Mutations in a Helical Minibinder against a Bacterial Azoreductase

The target is a bacterial FMN-dependent NADPH-azoreductase, an enzyme that uses NADPH to reduce azo compounds with the help of a bound flavin; the sequence used here may be one domain of it.

Target sequence: MTSTRVAVLVGSLRADSLNRRLAEGLVASAPEGVELQIVDGLGDLPFYNEDIDGETPPAAAVRLRESVAAADRVLVVTPEYNGTMPAVLNNAIDWLSRPYGAGALVGTPLGVVGVTPTPYGGRWAHADVVRSAGVAGASVIEDVTVSQSALDVDPLTDPEVQERLASAVRRLVDVAPVAA

The site is built mostly from loops. One runs from Ser12 to Ser17 and leads into a helix carrying Leu18 and Arg21. A second spans Pro79 to Gly83 and includes Glu80 and Tyr81. A third, Pro117 to Tyr120, is rich in proline, and Ala150 to Asp152 form another edge. The surface therefore mixes greasy patches with charges of both signs: Arg14 and Arg21 are positive, while Asp16, Glu80 and Asp152 are negative.

The binder is a minibinder of 73 residues, which meets this site through its helices 1 and 3.

Starting sequence: MSLKERYEIEMYQLVTAYQQLLDNGLPHTEEGERLLEQMREAIERIEKDGFPEIAETSKKMLSFLEKERERQR

Folding the sequences together gives this model.
């Protein structure tokens, strides 16, 4: 049995936000052999700027890149702002996409989940993450995507929602290693 | 754009604007209270204009947001 480390990128920063609480629940309920760890400090990232990404990048960017590089998988947990992902998450992907061809996401299996207070469950944001992270080099596992509405159930406690999320995590973790 | 689509977009915009305030810890501000009132007014218009399914969904969205607002007191 292999221990698998999953870096969790949360698109909303505040600890009390719905998607942060969702992510913390997933951390607490991680299956045996799996460690989910939320990558803190996305709000500390400056906007991506090639002028500051030289020999000594900002400390926040170094920490982000190192956290993701050390992980076996990435799980994005995000709300939908203005029909897409939050700016802070998109900026994190920008930092992770560099150096070109060698960024921390390259080859890393990545899944996307999230909850929203609309009927759409964040599906447009999640599709944008799939596209953006894929271009940035991630091996996006699209079929684990969960775009959950909070309207008819409490996604933090509902057994069926929680089982869908747990299944998404297990499937993300169970993806076969990339063959040469 | 149909009137139905305009109502759906209006509610989406109001709900997501308020969700961003919640996510930033600002649900009790003057702007937050105004957005909640705008949602109530929009729901009344949606009902009056004969879109009960949109009105029902909109009421669920408002109820969720009000519950989240109370949790952040």
């Amino acid at each position: 049995m292999t221990s698998t480390r999953v870096a969790v990128l949360v698109g909303s920063l505040r600890a009390d936000s719905l998607n942060r609480r969702l992510a913390e629940g997933l951390v607490a309920s991680a299956p045996e052999g799996v460690e989910l760890q939320i990558v803190d400090g996305l709000g500390d990232l400056p906007f991506y700027n090639e002028d500051i990404d030289g020999e000594t990048p900002p400390a926040a960017a170094v920490r982000l890149r190192e956290s993701v590089a050390a992980a076996d998988r990435v799980l994005v947990v995000t709300p939908e702002y203005n029909g897409t992902m939050p700016a802070v998450l998109n900026n994190a992907i920008d930092w992770l996409s560099r150096p070109y061809g060698a960024g921390a996401l390259v080859g890393t299996p990545l899944g996307v989940v999230g909850v929203t207070p609309t009927p759409y469950g964040g599906r447009w944001a999640h599709a944008d993450v799939v596209r953006s992270a894929g271009v940035a080099g991630a091996s996006v596992i699209e079929d684990v995507t969960v775009s959950q509405s909070a309207l008819d159930v409490d996604p933090l406690t509902d057994p069926e929602v929680q089982e869908r999320l747990a299944s998404a995590v297990r499937r993300l973790v169970d993806v076969a290693p990339v063959a040469a | 754009m149909s009137l139905k689509e305009r109502y759906e977009i209006e509610m989406y915009q109001l709900v997501t604007a308020y969700q961003q305030l919640l996510d930033n810890g600002l649900p009790h501000t003057e702007e937050g209270e105004r957005l909640l009132e705008q949602m109530r007014e929009a729901i009344e218009r949606i009902e009056k204009d004969g879109f009960p399914e949109i009105a029902e969904t909109s009421k669920k969205m408002l109820s969720f947001l009000e519950k989240e607002r109370e949790r952040q007191r």

Every structure and every change in binding described here was computed, not measured. Each design is compared with the parent sequence, meaning the best design so far.

The first design carries Val15→Ser. Val15, on helix 1 of the binder, packs against the target's Pro117. Mutant Val15→Ser; the predicted target binding is preserved, and the parent sequence stays unchanged. Ser15 replaces the packing with a side-chain hydrogen bond to the backbone of Pro117, and the binder's Met61 shifts from Thr118 to Pro119. A likely reading is that the polar contact roughly pays for the lost greasy one.

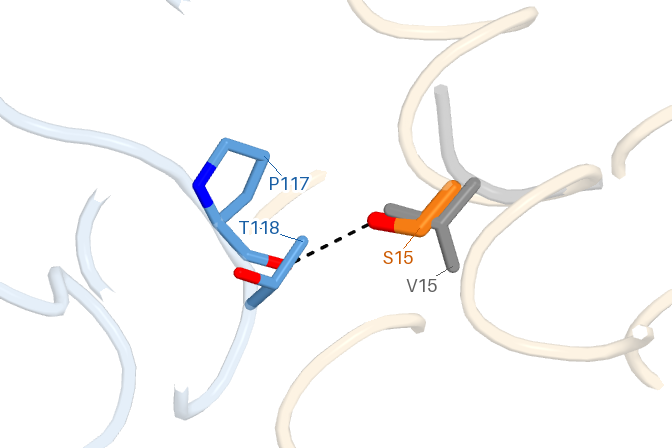
Effect of Val15→Ser on target engagement: the old side chain is gray, the new one orange, and the target's Pro117 and Thr118 blue. Only one of the repeated predictions is pictured each time, with dashes for its possible hydrogen bonds; the discussion ignores those that don't recur across predictions.

The second design carries Asn24→Pro, near the end of helix 1. Asn24 makes only marginal contact with the target's Arg14. The mutation is predicted to render the binder far less potent at binding the target, so it is not carried forward. Pro24 touches Arg14 just as lightly, but the binder's Arg71 loses its hydrogen bond to the backbone of Asp16. Proline suits most helices poorly, so the change may disturb the binder itself.

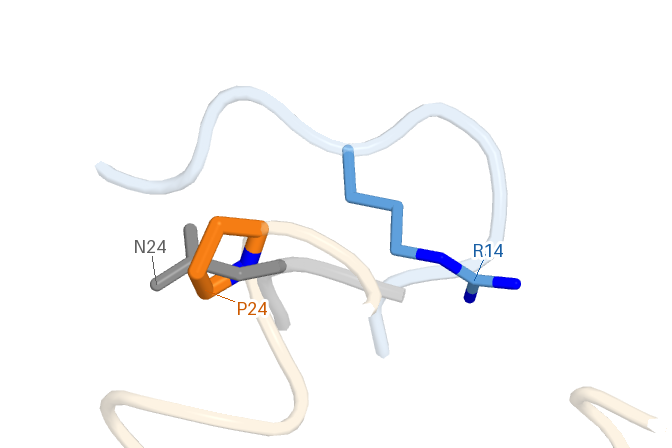
Effect of Asn24→Pro on target engagement, with the target's Arg14 drawn.

The next design joins Asn24→Ile/Lys60→Arg. Asn24 is the same marginal neighbor of Arg14, while Lys60, on helix 3, forms a salt bridge with the target's Asp152. In the Asn24→Ile/Lys60→Arg variant, the interaction with the target is predicted to be weakened, and the parent sequence is kept. Ile24 still only grazes Arg14 and Arg60 keeps the salt bridge, yet Arg71 again loses its hydrogen bond to the backbone of Asp16. The pair does not show which mutation is responsible.

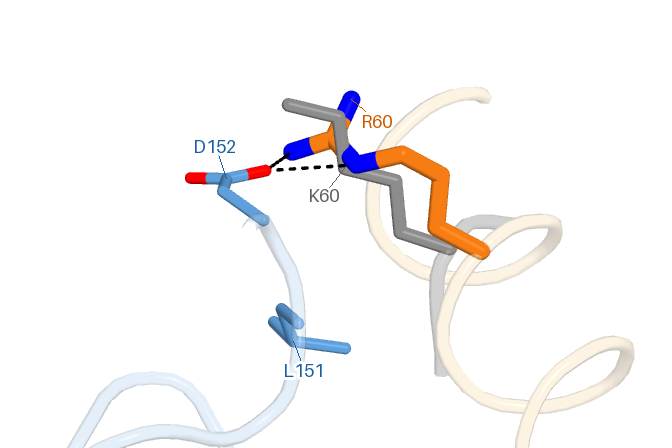
Effect of Lys60→Arg on target engagement, with the target's Leu151 and Asp152 drawn.

Consider Ile54→Ala, on helix 3, where the isoleucine has no steady contact with the target. The mutation is predicted to leave binding about where it was, and it is not adopted. Ala54 has no steady contact either, which fits a position that plays little direct part in the interface.

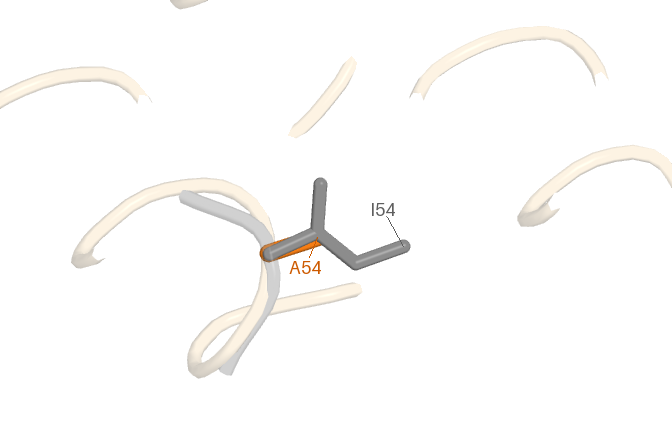
Effect of Ile54→Ala on target engagement, at a position with no target residue close enough to draw.

Arg71→Glu reverses a charge near the end of helix 3. Arg71 forms a salt bridge with the target's Asp16 and a hydrogen bond to that residue's backbone; it also packs on Arg21, although the two positive charges lie close together. Mutant Arg71→Glu; the predicted target binding is diminished, and the arginine stays in the parent sequence. Glu71 makes no steady contact with the target. A negative side chain cannot form a salt bridge with Asp16 and would more likely be repelled by it.

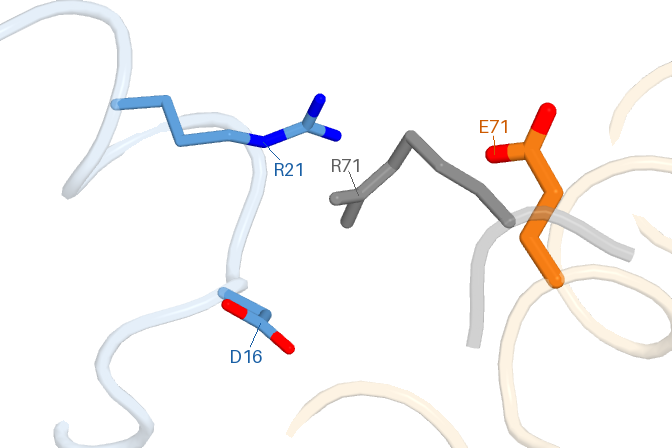
Effect of Arg71→Glu on target engagement, with the target's Asp16 and Arg21 drawn.

The following design combines Gln20→Glu/Leu65→His. Gln20, on helix 1, packs on the target's Tyr81, and Leu65, on helix 3, packs on Pro117. Together the mutations are predicted to render the binder less potent at binding the target, and neither is kept. Both new side chains hold their packing, but the binder's Phe64 loses contact with Leu18. That loss may contribute, though the pair leaves the share of each mutation unknown.

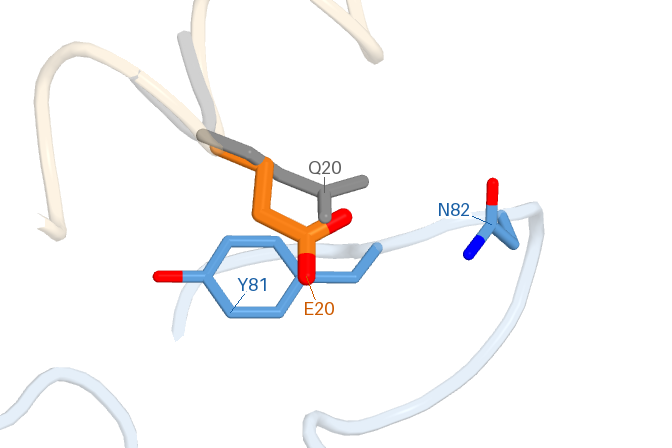
Effect of Gln20→Glu on target engagement, with the target's Tyr81 and Asn82 drawn.

Gln20→Ser tests the same helix 1 position with a much shorter side chain, in place of the glutamine that packs on Tyr81. In the Gln20→Ser variant, the interaction with the target is predicted to be greatly weakened, and the parent sequence keeps Gln20. Ser20 has only slight contact with Tyr81, probably because it is too small to cover the ring.

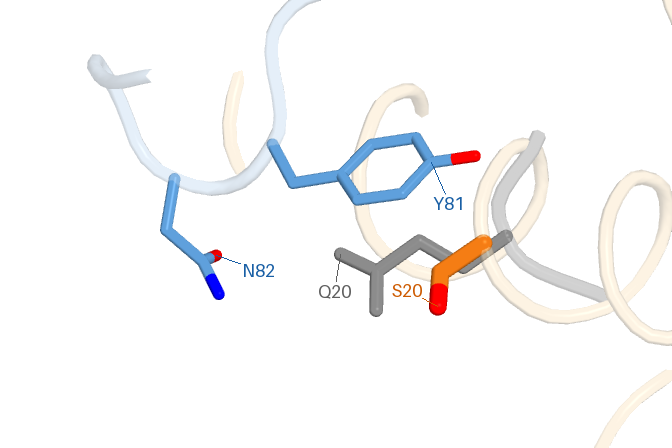
Effect of Gln20→Ser on target engagement, with the target's Tyr81 and Asn82 drawn.

Consider Val15→Leu, which returns to the valine that packs on Pro117 and makes it larger while keeping it greasy. It is predicted to worsen binding by a wide margin and is set aside. Leu15 cannot be placed with confidence in the model, so its contacts cannot be described. The extra bulk may not fit against Pro117, whereas the smaller serine was tolerated here.

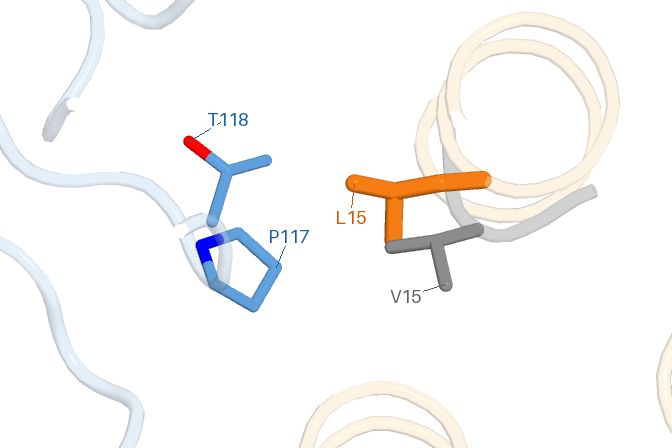
Effect of Val15→Leu on target engagement, with the target's Pro117 and Thr118 drawn.

Gly25→Met changes the loop that follows helix 1. Gly25 has no side chain and lies only at the margin of the target's Arg14. Mutant Gly25→Met; the predicted target binding is strongly diminished, and the glycine remains. Met25 nevertheless packs on Arg14, and the binder's Asp23 gains a backbone-to-backbone hydrogen bond with the same residue. The contacts do not explain this result: more of them appear, yet the prediction is much poorer.

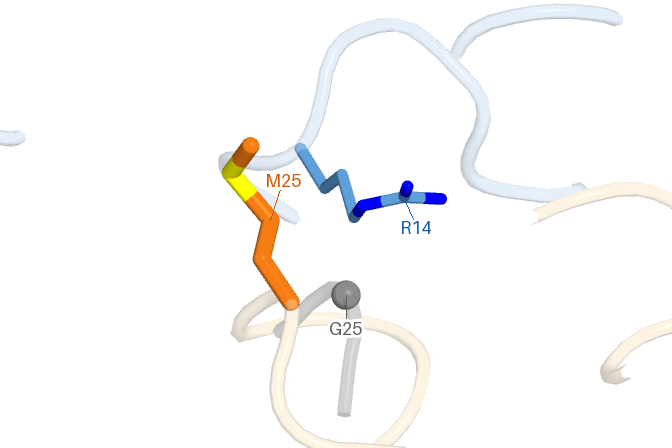
Effect of Gly25→Met on target engagement, with the target's Arg14 drawn.

Gln19→His/Gln20→Glu alters two neighbors on helix 1. Gln19 packs on the target's Pro117 and Gln20 on Tyr81. The double mutation is predicted to render the binder more potent at binding the target, and both changes enter the parent sequence. His19 still packs on Pro117 and Glu20 on Tyr81, so the list of contacts does not account for the gain. Histidine's aromatic ring may suit the proline better, but the pair cannot assign the credit.

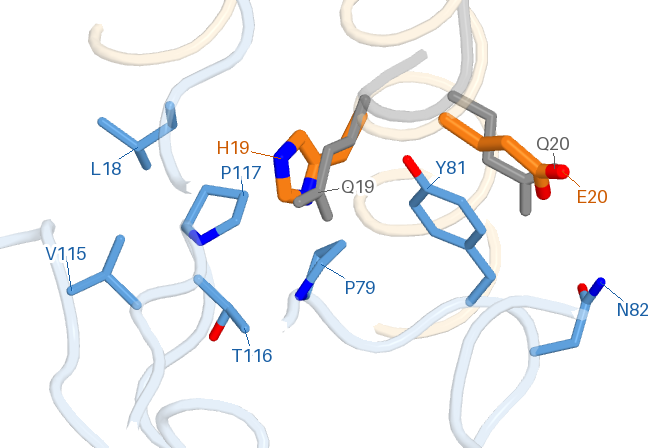
Effect of Gln19→His/Gln20→Glu on target engagement, with the target's Leu18, Pro79, Tyr81, Asn82, Val115, Thr116 and Pro117 drawn.

Lys60→Arg/Glu68→Gln touches two charged positions on helix 3. Lys60 forms its salt bridge with the target's Asp152, and Glu68 forms one with Arg21. In the Lys60→Arg/Glu68→Gln variant, the interaction with the target is predicted to be weakened, and the parent sequence stays as it was. Arg60 retains its salt bridge, but Gln68 barely meets Arg21, and Arg71 loses its hydrogen bond to the backbone of Asp16. Gln68 is neutral and cannot replace the lost salt bridge, a plausible part of the cause, though the mutations were not separated.

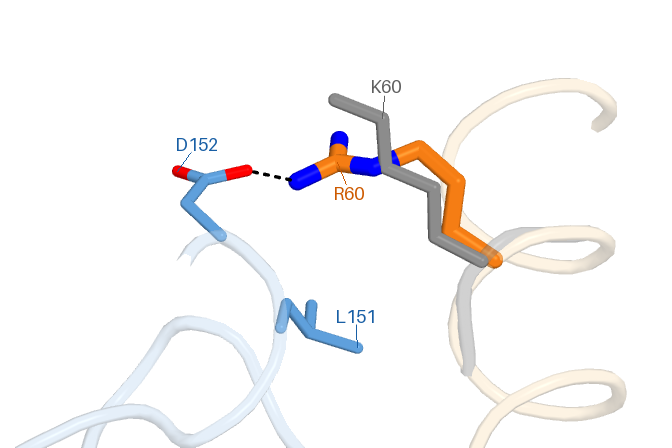
Effect of Lys60→Arg on target engagement, with the target's Leu151 and Asp152 drawn.

Consider Val15→Ser again, now in the parent sequence that contains His19 and Glu20. Val15 still packs on Pro117. This time the mutation is predicted to improve binding, and Ser15 is carried forward. As before, Ser15 forms a hydrogen bond to the backbone of Pro117 and Met61 moves from Thr118 to Pro119; in addition, Lys60 now packs on Asp152. That extra contact may help, but why the new background favors serine is not settled.

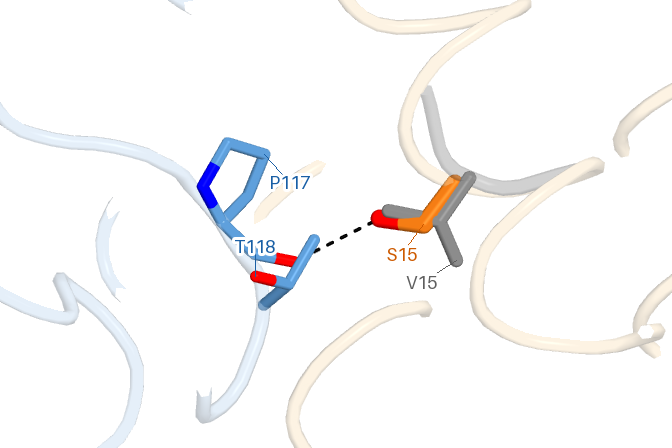
Effect of Val15→Ser on target engagement in the updated parent sequence, with the target's Pro117 and Thr118 drawn.

Leu65→His also returns, this time alone. Leu65 packs on the target's Pro117 from helix 3. Mutant Leu65→His; the predicted target binding is enhanced, and His65 joins the parent sequence. It keeps the packing on Pro117. Elsewhere, Asp23 gains a hydrogen bond from its backbone to Arg14 but leaves Ser12, and Phe64 leaves Leu18. The new hydrogen bond may outweigh the lost packing. The background may matter too, since the same mutation sat in a poorer pair earlier.

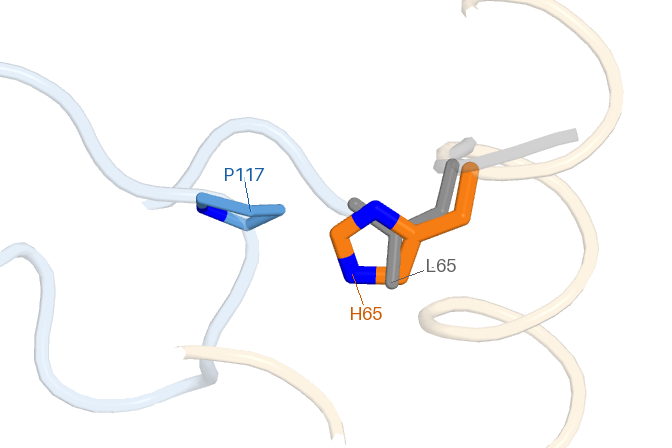
Effect of Leu65→His on target engagement, with the target's Pro117 drawn.

Ile9→Met/Ser63→Ala changes one residue on helix 1 and one on helix 3, neither with a steady target contact. The double mutation is predicted to render the binder neither more nor less potent at binding the target, and it is not adopted. Met9 and Ala63 make no steady contact either, consistent with positions outside the working interface.

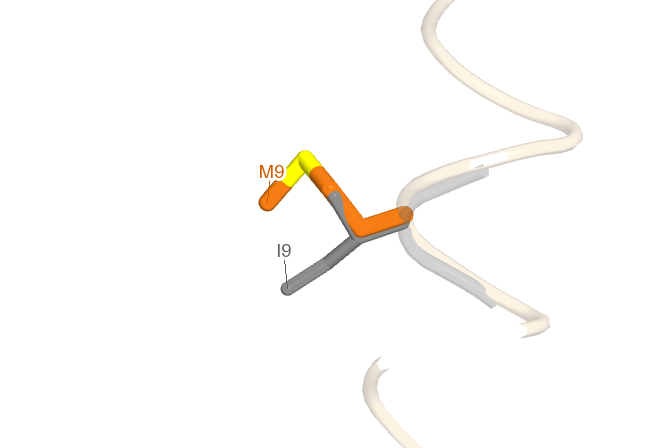
Effect of Ile9→Met on target engagement, at a position with no target residue close enough to draw.

Asp23→Phe replaces a small acid at the end of helix 1 with a large aromatic residue. Asp23 packs on the target's Ser17 and Tyr81, hydrogen-bonds to Tyr81, and reaches Arg14 through its backbone. In the Asp23→Phe variant, the interaction with the target is predicted to be greatly weakened, and the aspartate stays. Phe23 has no reliable modelled position, so its contacts are unknown. Phenylalanine is bulkier and lacks the polar group of aspartate, and either difference could matter.

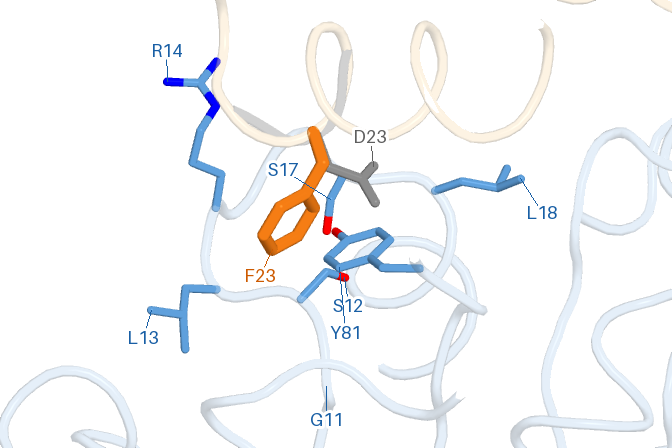
Effect of Asp23→Phe on target engagement, with the variant laid onto the earlier design's pose and the target's Gly11, Ser12, Leu13, Arg14, Ser17, Leu18 and Tyr81 drawn.

The best design overall is therefore the starting sequence with Val15→Ser/Gln19→His/Gln20→Glu/Leu65→His. It is predicted to bind far better than the start, with a confidently modelled interface.

Final sequence: MSLKERYEIEMYQLSTAYHELLDNGLPHTEEGERLLEQMREAIERIEKDGFPEIAETSKKMLSFHEKERERQR

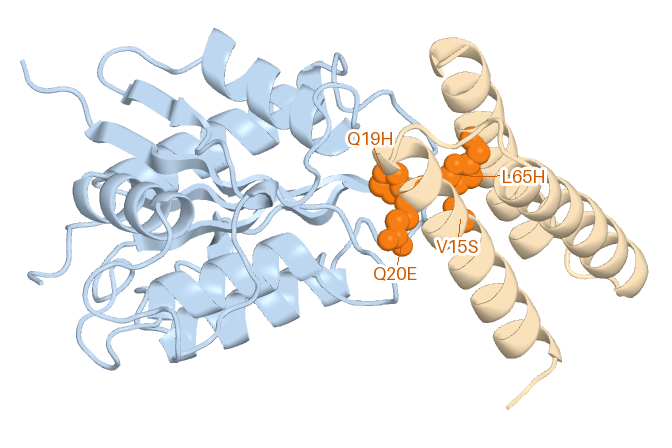
The whole final complex, with the target pale blue, the binder pale orange, and the side chains that differ from the start shown as orange spheres.

What does this target want from a binder? Around Pro117, the predictions favor a small polar residue at position 15, where serine reaches the backbone and leucine fares badly, and histidines at 19 and 65. The case for those histidines is less than complete: His19 was tested only beside Glu20, and His65 helped only in the later parent sequence. Position 20 needs enough length to pack on Tyr81; glutamine and glutamate both do so, and serine falls short. Position 23 favors aspartate, close to Tyr81 and Arg14.

On helix 3, charges should oppose those of the target. Arg71 suits Asp16, and a glutamate there is predicted to cost binding. Glu68 pairs with Arg21 and Lys60 with Asp152, though their replacements were tried only in combinations. Tyr12, Thr57, Met61 and Phe64 supply further contacts and were never varied, so their importance is untested. The predictions also advise against proline at 24 and methionine at 25, even where contacts seem to survive or grow. Positions 9, 54 and 63 look like poor places to seek gains.